# Side-chain replacements in a minibinder for a VHS domain-containing protein

The target is a VHS domain-containing protein from Cucujiformia.

Target sequence: MGLFGTSNDVVIADEVERATNENNVDDAWDQIIAVCDKAGKAAEEAKSYLRAIVKRLYNADPHIAIQAVTLLDACVKNSGRLFHVEVASREFENDFLKLQSKAHATVSKKLREALKRWAENEFKSDQQLNLIPSLYTKLKNSGVDFSSEMVS

Starting binder: SRRRARRFLRELDRMEKALRELEREYPGDYMIQRILRALFQAIDEARRNPSNIRKWEKQLRALMDFLARLIERRRAQ

Backbone model:
């Protein structure tokens, strides 16, 4: 039990909530950039930021959850390997699968689009990160639609 | 000052031109395209209200620095 870690987790949750706030009209890039910078600094921070982001993905308000997809994707692209290691985990794989059935359809679709990009880019060619490409391949082979050509 | 505002508007024009070239260079990169969209929107807003130059320079610099990092990581792959 780490009482000093509790205070840091509260700060991280608050930062993530500001970056995904229901009152944000446009993407909150100042907050998103700040999260990206911090989420890549150490393994403990990466884990804590990822948990906070996943909590927002579960939010019943799709506006909050969509912003959480944007934030997660920004961290994957900019926060570096320490964050990638946390994403390529059984814990995140389980959450991803739960979100496919429990989240709003738009959120689930955006997560699938992101998974495809991650598997093809940031997570390819590294055995330690193999859970992400493997998850993508498994879902694709089971018939999940990863097409993004839907006209809307 | 009108001179400072005119110089700022010319800087916005140069920035937008360079960003349009990056848009064509990375057409399939989802995050680069989202950041570019935010930059174009900020440039348009700055043009409509150039009297807030310091505010716009801060916002544009933050977005440009983030974009530069994304491109650097993409080129390292």
């Amino acid at each position: 039990m780490g009482l000093f870690g509790t205070s840091n987790d509260v700060v991280i949750a608050d930062e993530v909530e500001r970056a995904t706030n229901e009152n944000n009209v446009d993407d909150a890039w100042d907050q998103i950039i700040a999260v990206c910078d911090k989420a890549g600094k150490a393994a403990e921070e990466a884990k804590s930021y990822l948990r906070a982001i996943v909590k927002r993905l579960y939010n019943a308000d799709p506006h909050i959850a969509i912003q959480a997809v944007t934030l997660l994707d920004a961290c994957v692209k900019n926060s570096g390997r320490l964050f990638h290691v946390e994403v390529a985990s059984r814990e995140f794989e389980n959450d991803f699968l739960k979100l496919q059935s429990k989240a709003h359809a738009t959120v689930s679709k955006k997560l699938r689009e992101a998974l495809k990009r991650w598997a093809e880019n940031e997570f390819k060619s590294d055995q330690q990160l193999n859970l992400i490409p493997s998850l993508y391949t498994k879902l694709k082979n089971s018939g999940v639609d990863f097409s993004s050509e839907m006209v809307s | 000052s009108r001179r400072r505002a005119r110089r700022f508007l010319r800087e916005l024009d140069r920035m937008e031109k360079a960003l349009r070239e990056l848009e064509r260079e990375y057409p399939g990169d989802y995050m680069i395209q989202r950041i570019l969209r935010a930059l174009f929107q900020a440039i348009d807003e700055a043009r409509r209200n150039p009297s807030n130059i310091r505010k716009w320079e801060k916002q544009l610099r933050a977005l440009m620095d983030f974009l530069a990092r994304l491109i650097e990581r993409r080129r390292a792959q």

All structures and binding outcomes here are computed predictions, not measurements.

## M31F

Binder M31 sits in helix 2 and has no assignable partners, because the starting design, the current lead, has no reliable placement on the target. Is binding predicted to get worse or better with M31F?

Worse, most likely. The placement stays uncertain, so no contact explains why a rigid aromatic ring fares worse here than flexible methionine.

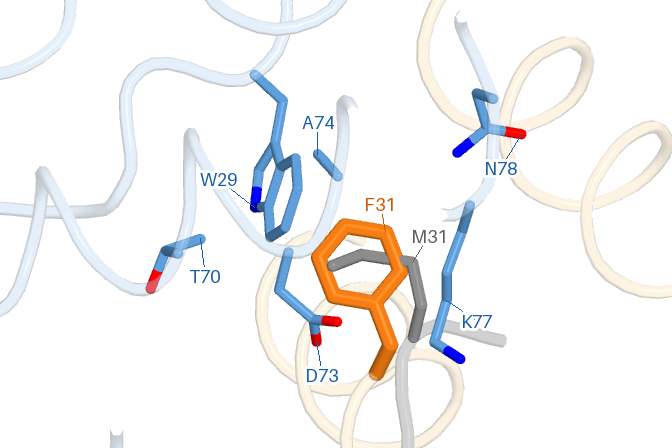
M31F is shown near target W29, T70, D73, A74, K77 and N78, with the old side chain gray, the new one orange and target residues blue. Only one of the repeated predictions is pictured each time, with dashes for its possible hydrogen bonds; the text goes by what most predictions agree on, which may be fewer bonds.

## R34H+R69K+L70A

Binder R34 lies in helix 2, and R69 and L70 in helix 3, all without known partners. Suppose someone swaps in R34H+R69K+L70A. Would that be an upgrade?

No, a predicted downgrade. All three side chains get shorter, but with the docking unresolved, the loss cannot be traced to any one.

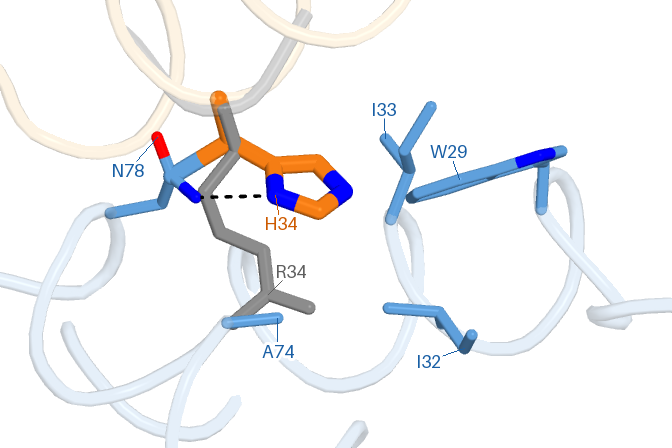
R34H is shown near target W29, I32, I33, A74 and N78, with the old binder laid onto the new pose.

## Y30F+R34Y+L70F

This variant removes a hydroxyl from binder Y30 in helix 2 and puts rings at positions 34 and 70, none of which has established contacts. Is my colleague justified in expecting it to bind more poorly than the current lead?

Yes, the prediction agrees. The added aromatic surface yields no dependable binding arrangement.

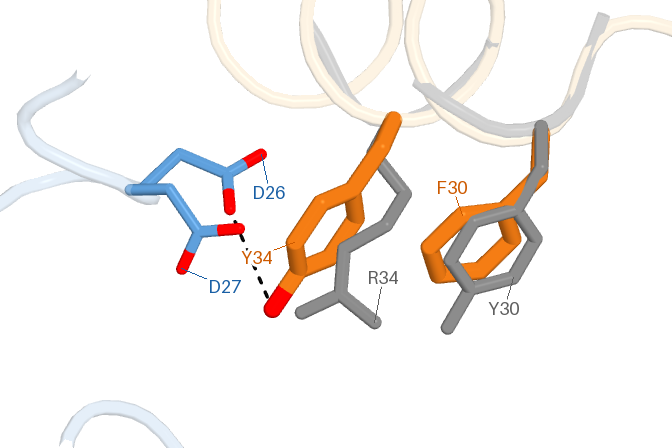
R34Y and Y30F appear with target D26 and D27, the old binder overlaid on the new pose.

## Q77V

Q77, the binder's last residue, lies in a loop with no identifiable partner. Does Q77V sacrifice predicted binding strength?

No, computed strength is roughly preserved. Trading a polar amide for a small hydrophobic group leaves the docking unsettled, and Q77 stays.

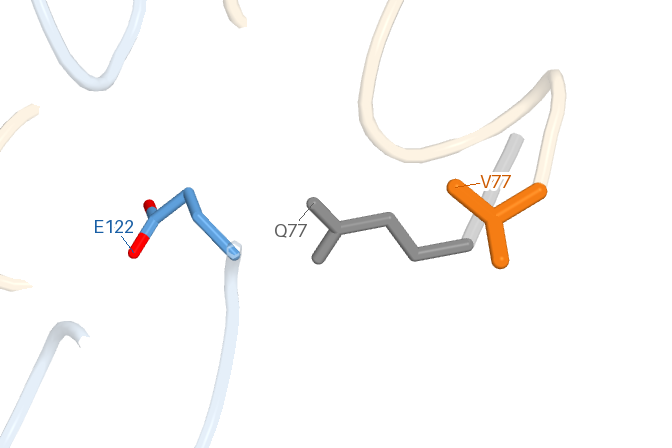
Q77V is shown with target E122.

## A62K+F66D+R73E

These replacements all fall in binder helix 3, whose contacts are undefined. Can you tell me whether predicted binding gets worse or better with A62K+F66D+R73E?

Worse, most likely. Two nonpolar residues become charged and a positive charge is reversed. Any of these could be costly, and there is no trustworthy complex to say which.

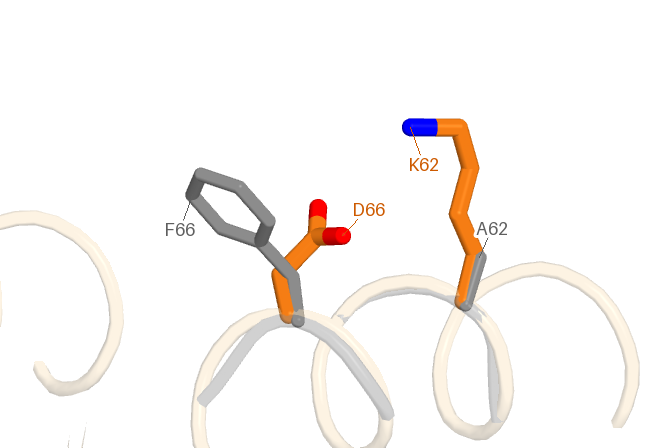
F66D and A62K are shown with the old binder laid onto the new pose and no target residue close enough to draw.

## D29E+I35L+R73Q

Binder D29 sits in a loop, I35 in helix 2 and R73 in helix 3, all with unknown partners. Would swapping in D29E+I35L+R73Q be an upgrade?

No, the prediction is more of a wash. Two conservative replacements and a lost charge leave the placement uncertain, and none is kept.

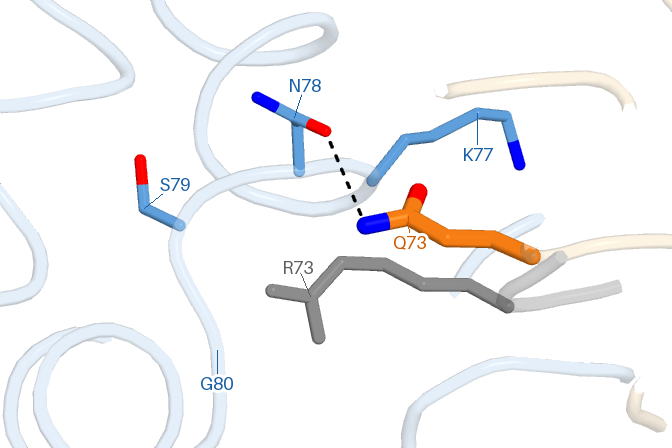
R73Q is shown with target K77, N78, S79 and G80.

## F66M

Here binder F66, still without defined contacts, trades its ring for a flexible hydrophobic chain. Is it true, as my colleague thinks, that F66M is predicted to bind more poorly?

Yes, modelled binding is weaker. This lone replacement suggests that the ring's shape or size matters, although the docking is too unsure to show why.

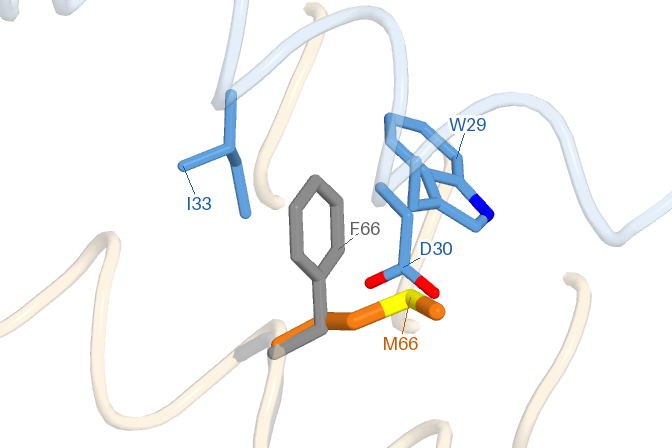
F66M appears with target W29, D30 and I33, the old binder superimposed on the new pose.

## F66W+R69N+L70V

Along binder helix 3, where partners remain unassigned, this variant enlarges a ring, removes a charge and shortens leucine to valine. Does it sacrifice predicted strength?

Yes, computed strength is sacrificed. Asparagine and valine suit helices less well than the residues they replace, which may contribute, but there are no reliable contacts to consult.

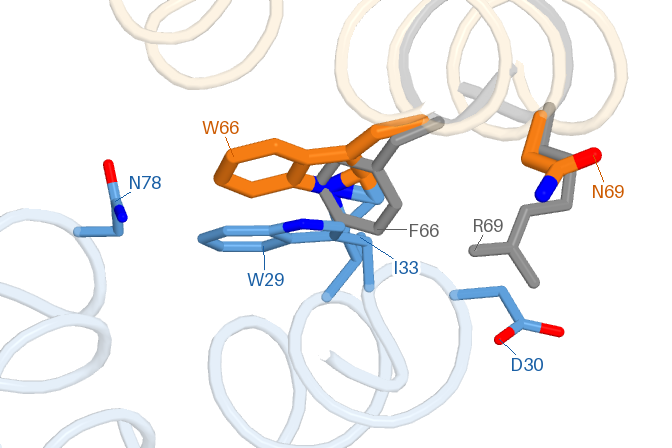
F66W and R69N appear with target W29, D30, I33 and N78, the old binder overlaid on the new pose.

## Q77Y

The binder's terminal glutamine, with no known partner, now becomes aromatic. Should we expect worse or better binding with Q77Y?

Most likely neither. The docking remains unresolved and Q77 stays. Since valine is also neutral, this position probably matters little.

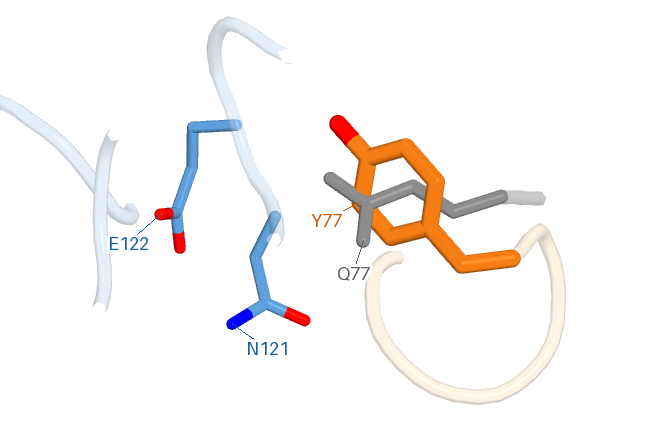
Q77Y is shown with target N121 and E122.

## D29R

Suppose someone reverses the charge of binder loop residue D29, whose contacts are undetermined. Would D29R be an upgrade?

No, predicted binding is about level. The arginine finds no lasting partner on the target, which may be why. The starting design remains the current lead.

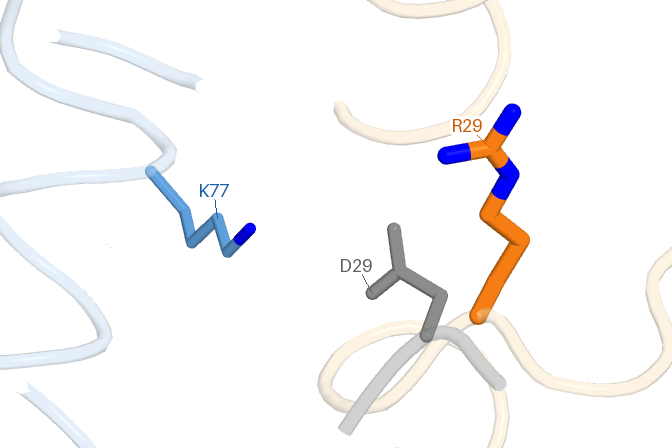
D29R is shown with target K77.

## W56Y+A62R+L70N

Binder W56, A62 and L70 lie along helix 3 without established contacts. My colleague expects W56Y+A62R+L70N to bind more poorly than the current lead. Is that so?

No, it is predicted to bind more strongly and becomes the current lead.

The binder now has a defined placement. Its R62 forms a salt bridge with target D30, rests against it and hydrogen-bonds to its backbone. Binder N70 hydrogen-bonds to target N78, while binder Y56 makes no consistent contact. The side chains of alanine and leucine cannot make such polar links, so these plausibly help anchor the helix, but no replacement is tested alone.

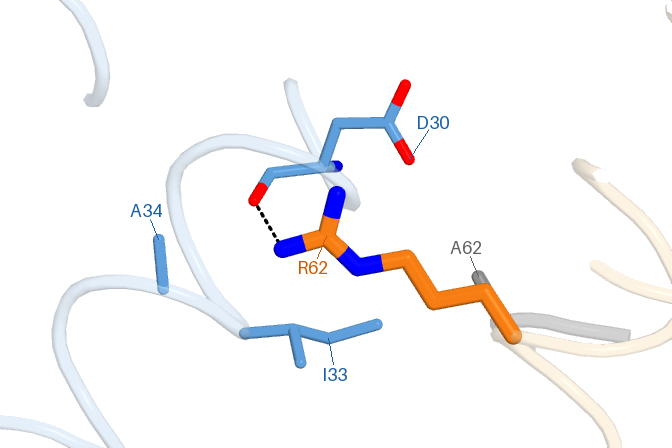
A62R is shown with target D30, I33 and A34.

## M31F with W56Y+A62R+L70N

In the current lead, binder M31 nestles against target W29, D73, A74 and K77. Does M31F sacrifice predicted strength in this setting?

No, computed strength improves, and this variant becomes the current lead.

Binder F31 lies against target W29, A74 and K77. Its neighbour Y30 gains hydrogen bonds to target D73 and R117, plus contact with target K77. The rigid ring may fit this nonpolar surface better and help position the tyrosine. The same replacement hurts the starting design, so its benefit seems to depend on the helix 3 changes.

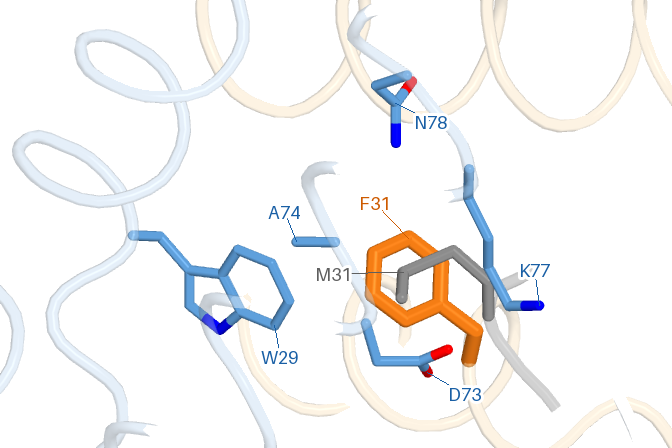
M31F is shown with target W29, D73, A74, K77 and N78.

## Y30W

Binder Y30 hydrogen-bonds to target D73 and R117 and presses against both, as well as target K77. Does predicted binding get worse or better with Y30W?

Worse, most likely. Tryptophan retains only the packing against target R117. It is bulkier and lacks tyrosine's hydroxyl, so the lost hydrogen bonds are a likely cause. Binder Y30 stays.

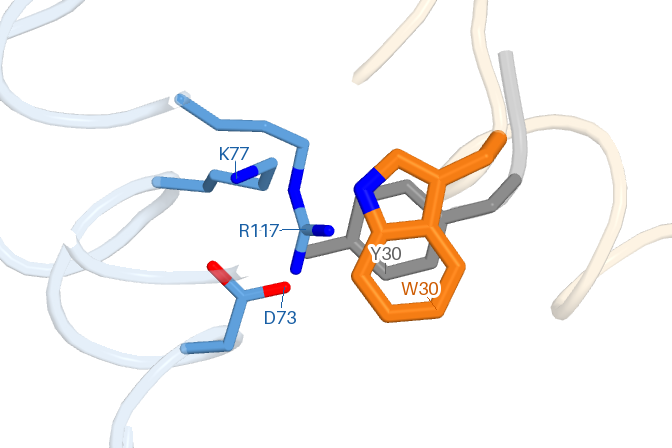
Y30W is shown with target D73, K77 and R117.

## A38Y+F66Y+R73N

Binder A38, in helix 2, touches target W29. Binder F66 meets target W29, I33 and N78, and binder R73 also touches that asparagine. Would swapping in A38Y+F66Y+R73N be an upgrade?

No, a large predicted downgrade. The binder no longer docks reliably. Tyrosine at position 38 may crowd target W29, or the new hydroxyl at 66 may be buried unfavorably, but the three effects cannot be separated.

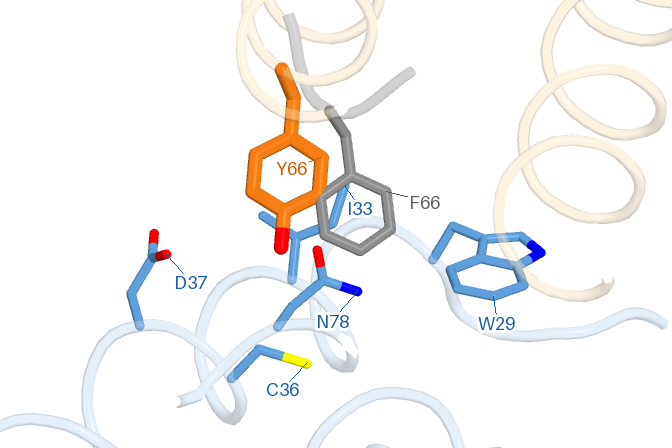
F66Y is shown with target W29, I33, C36, D37 and N78.

## A38G

A38G removes the methyl group from binder A38, which rests against target W29. Is my colleague justified in expecting poorer binding? I would value your opinion.

No, modelled binding is stronger, and this variant becomes the current lead.

Binder G38 only grazes target W29. Glycine usually destabilizes helices, so the gain suggests that extra room lets the tryptophan settle better among neighbouring binder residues. The contacts alone do not establish this.

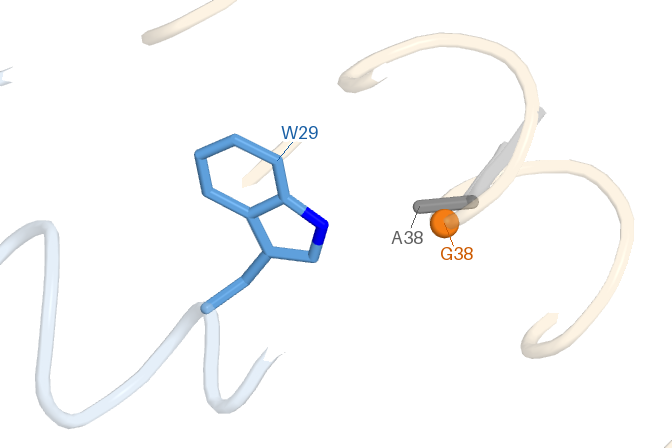
A38G is shown with target W29.

## K55R

Binder K55, in helix 3, has no persistent contact with the target. Does K55R sacrifice predicted strength?

No, computed strength is about the same. Arginine keeps the charge and likewise finds no partner. Binder F66 loses its contact with target C36 at no evident cost, and the replacement is not kept.

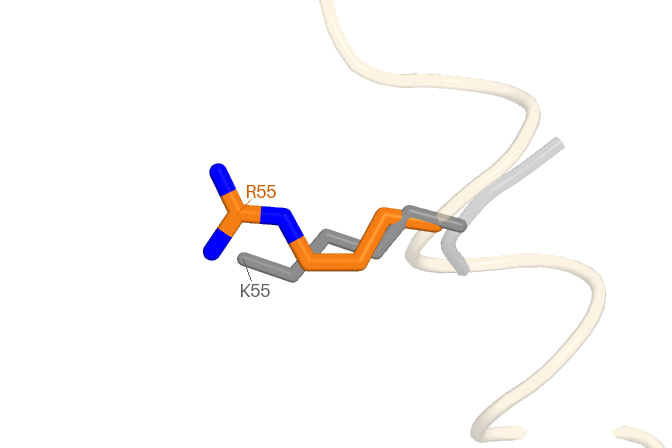
K55R is shown with no target residue near enough to draw.

## M31F+A38G+W56Y+A62R+L70N

The best design overall carries these five replacements. It is predicted to bind far better than the start, with a confidently modelled interface.

Final binder: SRRRARRFLRELDRMEKALRELEREYPGDYFIQRILRGLFQAIDEARRNPSNIRKYEKQLRRLMDFLARNIERRRAQ

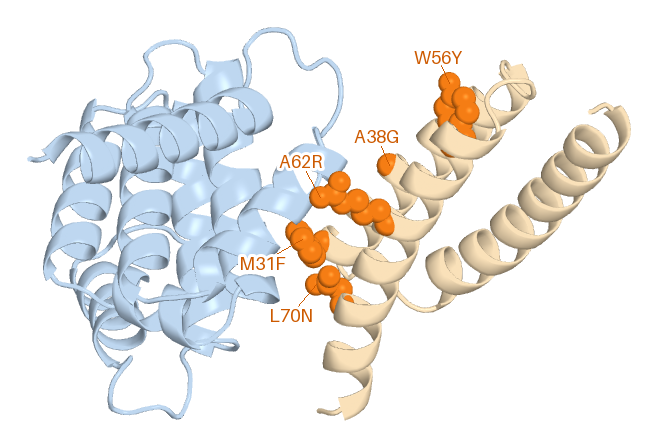
The whole final complex is shown with the target pale blue, the binder pale orange and side chains that differ from the start as orange spheres.

The predictions favor a hydrophobic cradle for target W29, built from binder F31, I35, L63 and F66, with tiny G38 alongside. Binder F31 also covers target A74 and K77, while binder F66 reaches target I33, C36 and N78.

Around this core, they favor positive charges opposite the target's acids: binder R34 pairs with target D27, and binder R69 with target D37. Binder R62 ends up against target I33, so its earlier salt bridge may be dispensable. Hydrogen bonds run from binder R34, Q41, N70 and R73 to target T70, D26, N78 and the K77 backbone, respectively, so those positions appear to suit polar side chains.

The predictions disfavor tryptophan at binder position 30 and, in the starting design, methionine at 66. Other replacements at 66, bulk at 38 and loss of R34 also look risky, though each is tested only in combination. Changes tried at binder positions 29, 55 and 77 offer little.